# Tuning a nanobody against a PTS EIIB domain

The starting design was a nanobody (VHH) that sat on its target mainly through CDR2, with CDR1 and CDR3 adding smaller patches. The target was a PTS EIIB type-1 domain-containing protein from Bacillota.

Target sequence: MAYKELARKIVENVGGKENVRSVVHCITRLRFKLKDEGKANTEVLKNMDGVVTVMKSGGQYQVVIGNHVPDVFEAVVKEGGFETSTSQSPEDDSNDSDQSLLSRAIDTI

Starting nanobody: QLQLVESGGGLVQAGGSMRLSCAASRNIIDDVMGWHRQAPGKQRELVAKIFRQFTNYADSVKGRFTISRDNTKNTVYLQMNSLKVEDTAVYYCAARYGIDGGTYWGQGTQVTVSS

Nothing here was measured experimentally: both the structures and the binding effects are computational predictions. Numbering runs sequentially along each chain, not by an antibody scheme.

In CDR2, K49 and N56 hydrogen-bonded to the target backbone between K46 and V52, while the binder's F51 and F54 covered a patch including target V52, M55 and V64. In CDR1, D30 and V32 met target N67 and V52 respectively, and I99 in CDR3 rested against target Y3, L6 and G50.

## Step 1: V32I+R96S+Y97H

V32 lay against target V52. In CDR3, R96 grazed target D49 and Y97 grazed target N67 and H68. The variant was predicted to be about as good a binder as the running best, so the starting design stayed. The larger I32 also reached target G50, and F51 picked up target N67, but S96 and H97 made no lasting contact.

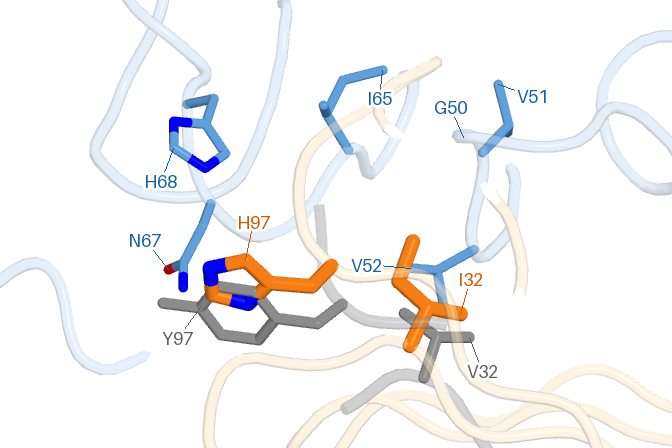
V32I and Y97H near target G50, V52, N67 and H68, with old side chains gray, new ones orange and target residues blue. Throughout, dashed lines are the polar contacts of just the one model drawn; the text goes by what most predictions agree on, which may be fewer bonds.

## Step 2: R96S+Y97H

The same CDR3 pair, from the fringes of target D49, N67 and H68, was replaced without V32I. This made predicted binding no different, and it was not kept. S96 had no stable partner, H97 stayed peripheral, and the binder's Q53 hydrogen-bonded to target S97. The original arginine and tyrosine appeared dispensable.

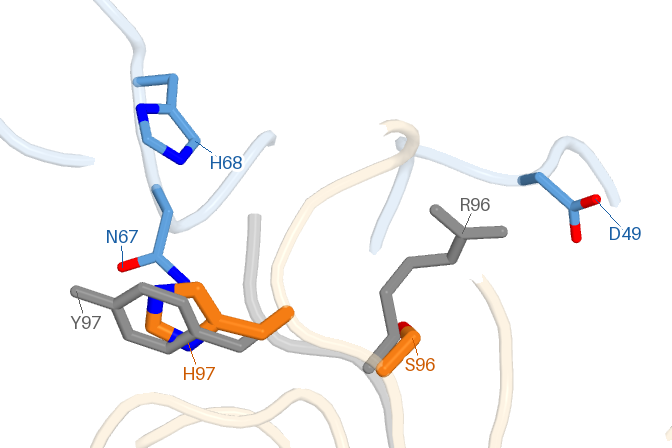
Y97H and R96S beside target D49, N67 and H68.

## Step 3: F51W+N56F+I99V

F51 covered target T28, V52 and G66, N56 bonded to the backbone of target K46 and V52, and I99 met target Y3, L6 and G50. The variant's computed affinity was far lower than that of the running best. W51 kept the same partners and V99 traded target G50 for V72, but F56 merely leaned on target K46 and N47. Phenylalanine cannot supply an amide's hydrogen bonds, a plausible cost, although no replacement was isolated.

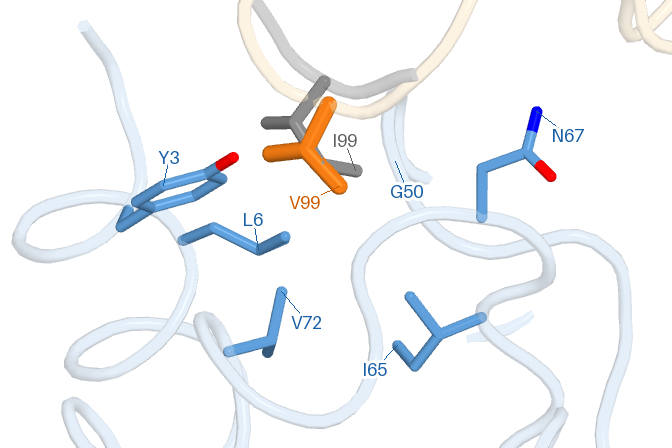
I99V among target Y3, L6, G50 and V72.

## Step 4: F54Y+R96S+I99V

F54 lay on target R29, M55 and V64, R96 brushed target D49, and I99 touched target Y3, L6 and G50. The variant was modelled as a worse binder than the running best. Y54 lost target R29 and V99 held only target L6, though D100 gained target Y3. Since R96S had been tolerated, thinner packing at 54 or 99 was the likelier cause.

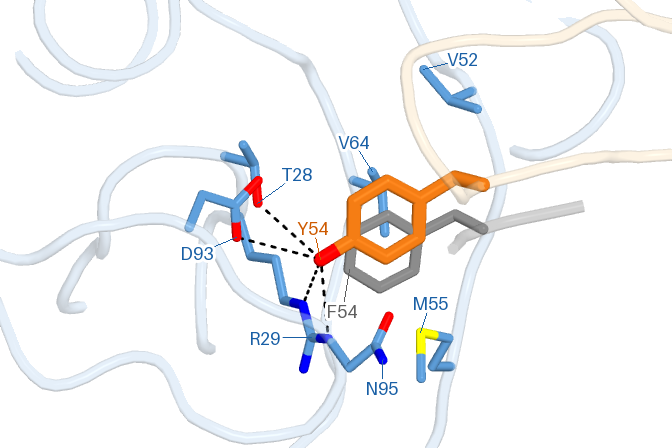
F54Y with target R29, M55 and V64.

## Step 5: F54L+T55I+N56S

F54 covered target R29, M55 and V64, T55 skimmed target T53, and N56 held the target backbone. Replacing all three made predicted binding much weaker. No reliable pose emerged, so the new contacts are unknown. Leucine may have covered less than the ring did, and serine may have been too short for asparagine's bonds.

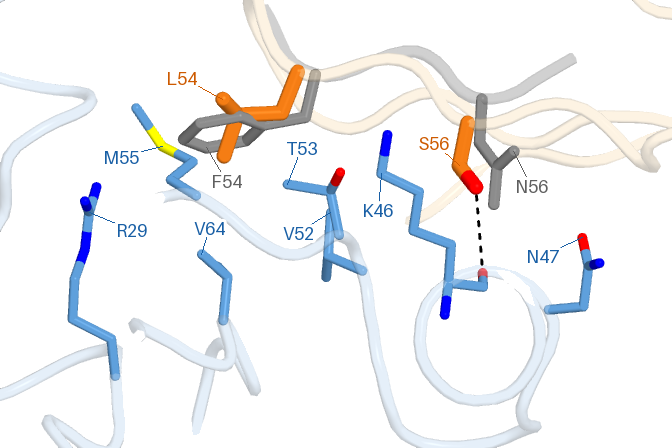
F54L and N56S near target K46, V52, M55 and V64.

## Step 6: N56E+Y97T+I99Y

N56 bonded to the backbone of target K46 and V52, Y97 brushed target N67 and H68, and I99 sat by target Y3 and L6. Expected affinity fell far below that of the running best, and the variant could not be placed with confidence. Glutamate's charged side chain cannot donate hydrogen bonds to backbone carbonyls, and tyrosine may have crowded the isoleucine site.

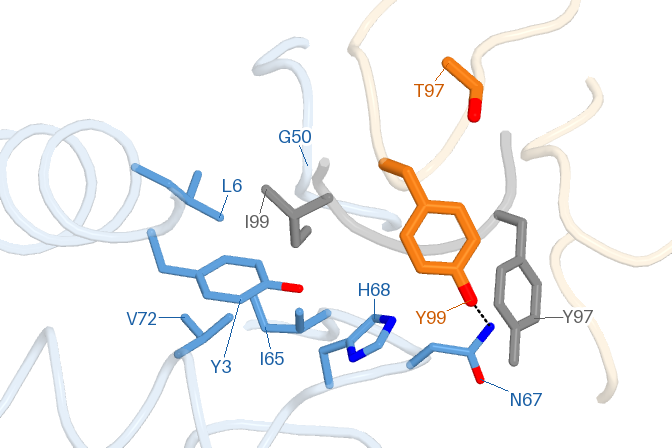
I99Y and Y97T near target Y3, L6, N67 and H68.

## Step 7: F51V+Y97V+G98I

F51 rested on target T28, V52 and G66, while Y97 and G98 lightly touched target H68. This variant was predicted to be a far worse binder than the running best. Its placement was uncertain, but losing the ring at 51 or restricting the flexible glycine could each have contributed.

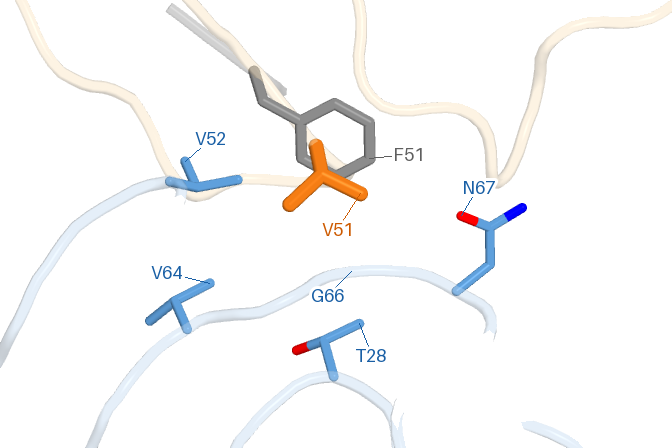
F51V beside target T28, V52 and G66.

## Step 8: K49R+R96G+G98R

K49 hydrogen-bonded to the backbone of target K46, M48 and V51, whereas R96 and G98 only grazed target D49 and H68. The replacements made computed binding much weaker, with no dependable pose. Lysine's compact ammonium group probably fitted among the carbonyls better than arginine's broad tip, though the CDR3 changes could also have been responsible.

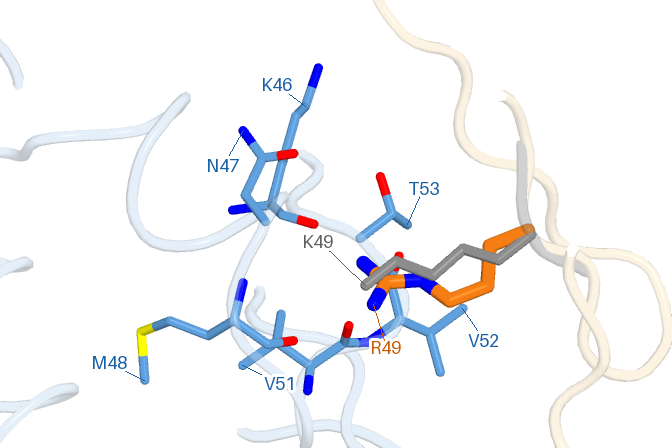
K49R laid onto the earlier design's pose, with target K46, M48 and V51.

## Step 9: F51T+R96N

F51 covered target T28, V52 and G66, and R96 skirted target D49. Predicted affinity was far lower than for the running best, and no convincing complex formed. Position 96 had already tolerated serine, so suspicion falls on exchanging a broad hydrophobic ring for a small polar side chain.

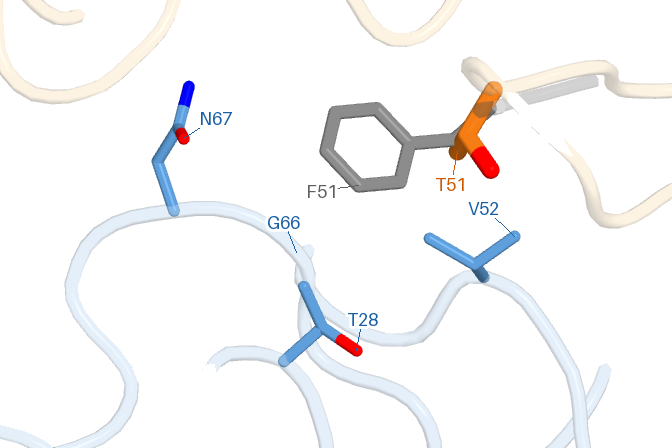
F51T overlaid on the earlier design's pose, near target T28, V52 and G66.

## Step 10: D30T+R96S+Y97H

D30 made a backbone hydrogen bond to target N67, while R96 and Y97 brushed target D49, N67 and H68. The variant was predicted to be a better binder and became the running best. T30 kept the bond, and H97 now lay against target N67 and H68, with its own backbone bond to target N67. I99 gained target D49, while F51 lost target T28.

Because R96S+Y97H alone had been neutral, D30T made the difference in this background. Removing the charge may have let both loops settle around target N67.

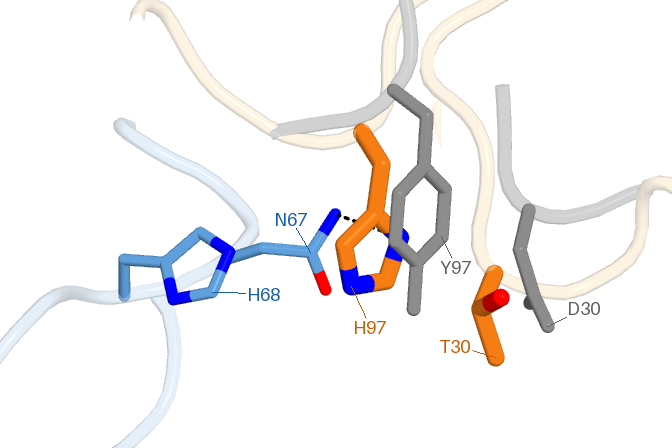
Y97H and D30T beside target N67 and H68.

## Step 11: T30L+K49L+R52Q

T30 bonded to target N67, K49 held the backbone of target K46, M48 and V51, and R52 skimmed target T28. These replacements made modelled binding much weaker and left the pose unresolved. Leucine cannot reproduce lysine's side-chain hydrogen bonds, making K49L a likely but unproven cause.

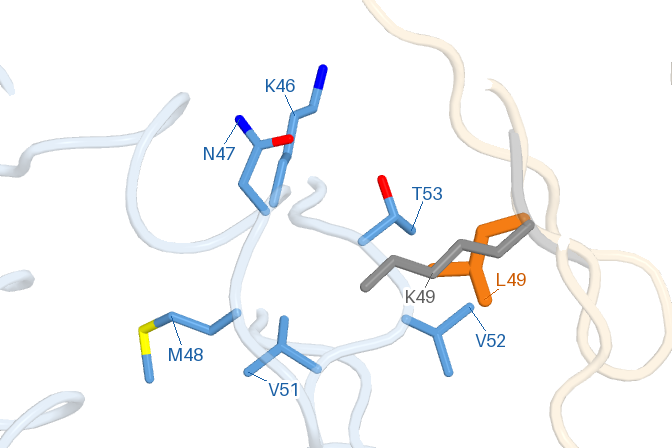
K49L placed on the earlier design's pose, among target K46, M48 and V51.

## Step 12: H97P+I99R

H97 engaged target N67 and H68, and I99 lay on target Y3, L6 and D49. The variant's predicted affinity was lower than that of the running best. P97 lost steady contact, R99 only grazed target Y3, and T30 lost its bond to target N67. G98 gained a backbone bond to target Y3, apparently too little to offset a stiffer loop and a charge on a hydrophobic patch.

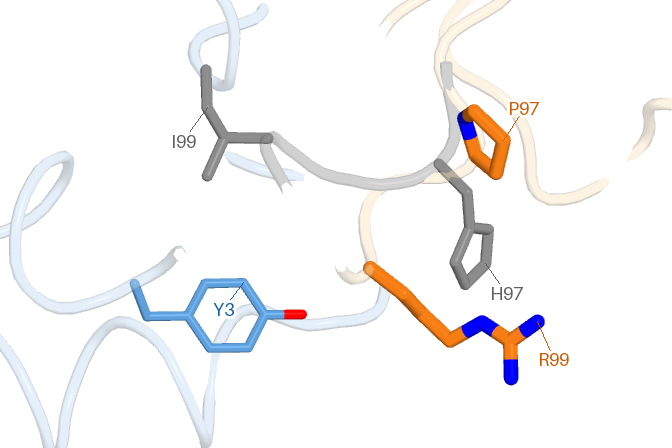
I99R and H97P near target Y3, with the old binder laid onto the new pose.

## Step 13: R52E+H97P+D100G

R52 brushed target T28, H97 held target N67 and H68, and D100 skimmed target A2 and Y3. The variant was computed to be a far worse binder than the running best. E52 remained marginal, P97 only grazed target N67, G100 had no stable partner, and I99 lost target D49. Proline lacks both histidine's ring and a backbone NH, which may explain part of the drop.

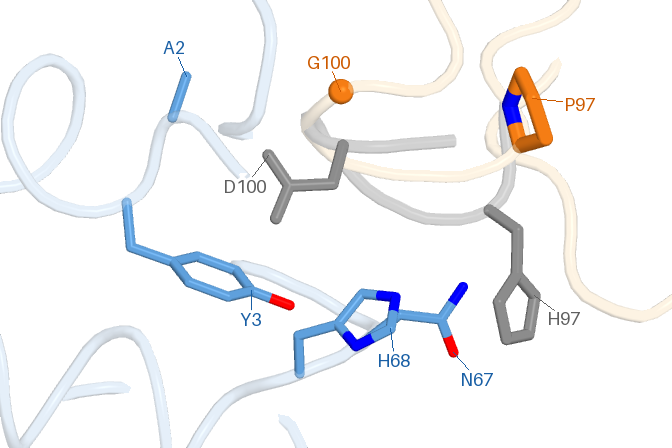
H97P and D100G with target A2, Y3, N67 and H68.

## Step 14: T30V+G98P

T30 bonded through the backbone to target N67, and G98 lay at the edge of target H68. The pair made expected binding much weaker, with no trustworthy pose. Proline may have blocked a loop shape that glycine allowed, although losing threonine's hydroxyl could also have mattered.

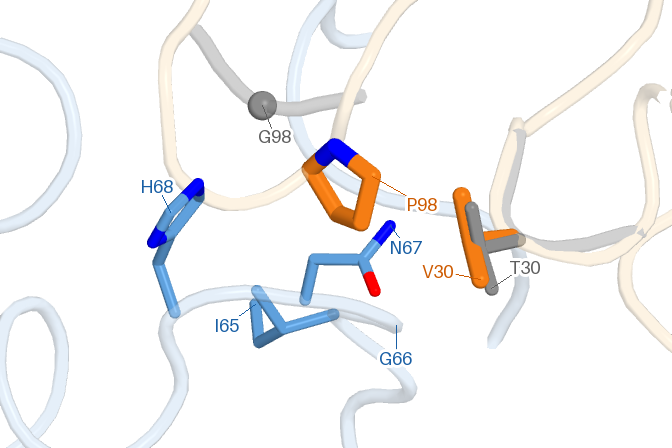
G98P and T30V on the earlier design's pose, beside target N67 and H68.

## Step 15: D31Y+V32I+R52E

D31 in CDR1 had no lasting contact, V32 touched target V52, and R52 grazed target T28. Predicted affinity was higher, and this variant became the running best. I32 added target G50, while Y31 and E52 gained nothing directly. S96 now lay against target D49 and bonded to its backbone, and D100 met target E5. Meanwhile, T30 and H97 lost their bonds to target N67, and F54 lost target R29.

These mixed changes do not clearly explain the gain. V32I had appeared in a neutral variant and R52E in a much poorer one, so the credit belongs to the combination.

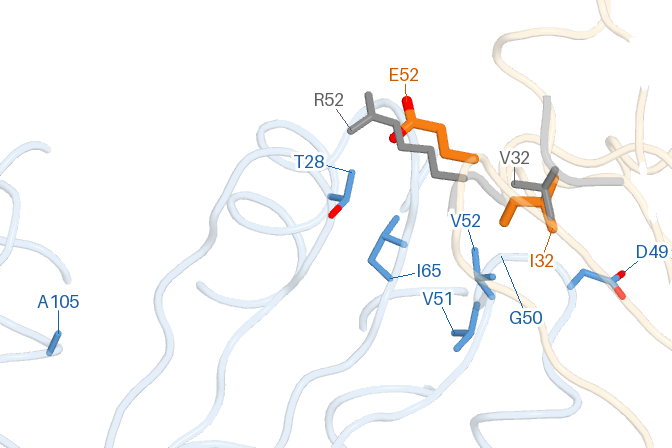
V32I and R52E near target T28, G50 and V52.

## Step 16: F51Y+F54M+N56Q

F51 now covered target V52, G66 and N67, F54 covered target T28, M55 and V64, and N56 still held the target backbone. The variant was predicted to be a far worse binder than the running best. Y51 added a bond to the backbone of target N67, but M54 kept only target V64, and Q56 exchanged the backbone bonds for one to target T53. S96 also lost target D49. Even conservative replacements seemingly upset the fit of CDR2.

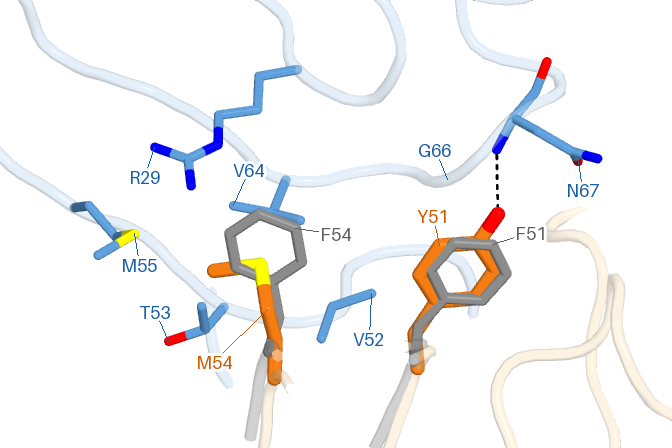
F51Y and F54M against target V52, M55, V64 and N67.

## Step 17: I29R+H97P+D100G

I29 in CDR1 had no steady partner, H97 rested on target H68, and D100 on target E5. The replacements made predicted binding weaker. R29 and G100 of the binder made no lasting contact, P97 only brushed target N67 and H68, and S96 and T103 lost their bonds to target D49. T30 regained target N67 and F54 regained target R29, but a loosened CDR3 probably outweighed both.

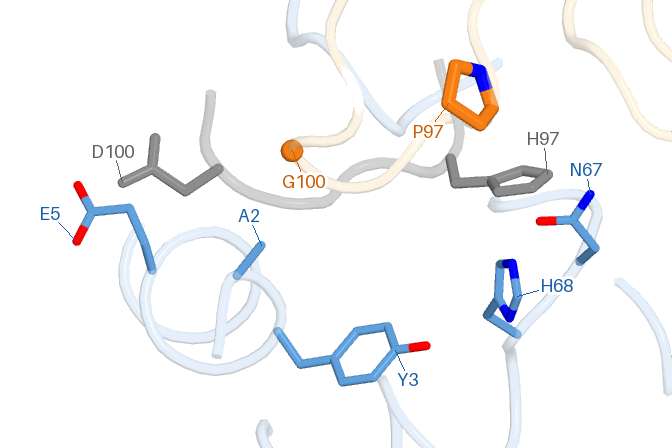
D100G and H97P near target E5, N67 and H68.

## Step 18: K49E+F54W+I99T

K49 bonded to the backbone of target K46, M48 and V51, F54 covered target T28, M55 and V64, and I99 touched target Y3. Computed affinity was far lower than for the running best, and the binding geometry was uncertain. A carboxylate should suit backbone carbonyls poorly, though added bulk at 54 and polarity at 99 may have contributed.

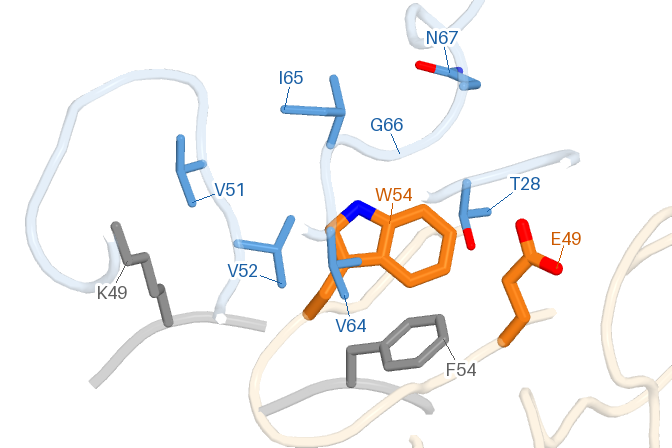
F54W and K49E with target T28, V51, V52 and V64.

## Step 19: I28V+D100P

I28 in CDR1 made no stable contact, and D100 lay against target E5. The variant was predicted to be a better binder and became the running best. V28 stayed off the interface, P100 still met target E5, and S96 traded its packing and backbone bond at target D49 for a bond to that side chain. Proline may have relieved repulsion from the glutamate or steadied CDR3, but its effect was not separated from I28V.

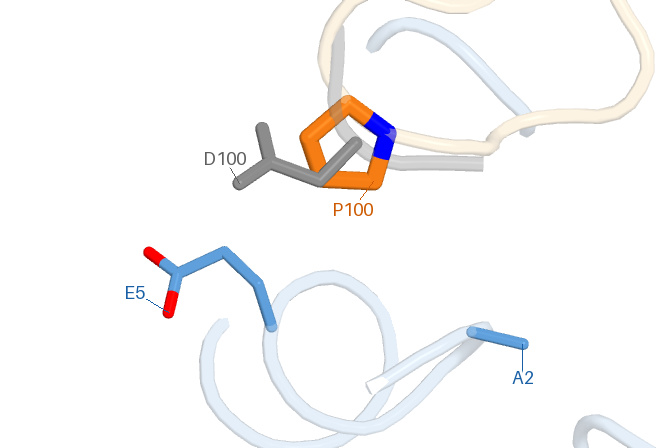
D100P beside target A2 and E5.

## The best design and what the target wants

The overall best carried I28V+D30T+D31Y+V32I+R52E+R96S+Y97H+D100P from steps 10, 15 and 19. It was predicted to bind far better than the start, with a confidently modelled interface.

Final nanobody: QLQLVESGGGLVQAGGSMRLSCAASRNVITYIMGWHRQAPGKQRELVAKIFEQFTNYADSVKGRFTISRDNTKNTVYLQMNSLKVEDTAVYYCAASHGIPGGTYWGQGTQVTVSS

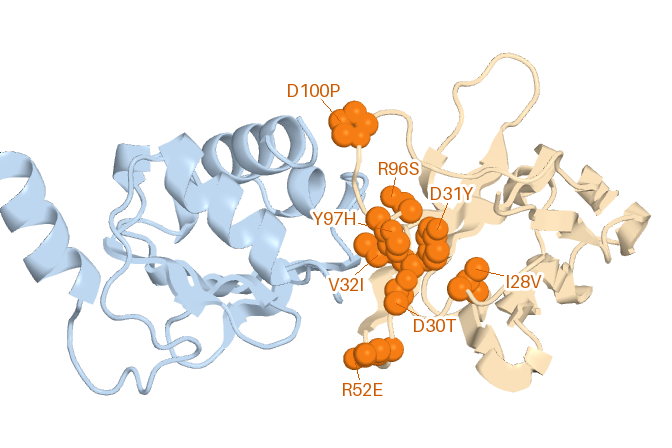
The whole final complex, with the target pale blue, the binder pale orange and side chains that differ from the start as orange spheres.

The predictions favored preserving the CDR2 core: lysine at 49 and asparagine at 56 to bond with the target backbone, and phenylalanines at 51 and 54 to cover target V52, M55, V64 and G66. In CDR3 they favored a flexible G98 and a hydrophobic I99 against target Y3. Every variant altering one of these positions fared worse, although always alongside other replacements.

Gains came around that core. The favored combination placed a neutral T30 by target N67, a larger aliphatic I32 over target G50 and V52, the hydroxyls of S96 and T103 at target D49, and an uncharged P100 by target E5. The predictions argued against proline at 97 or 98, glycine at 100 and, most consistently, changing the size or hydrogen-bonding chemistry of the CDR2 core.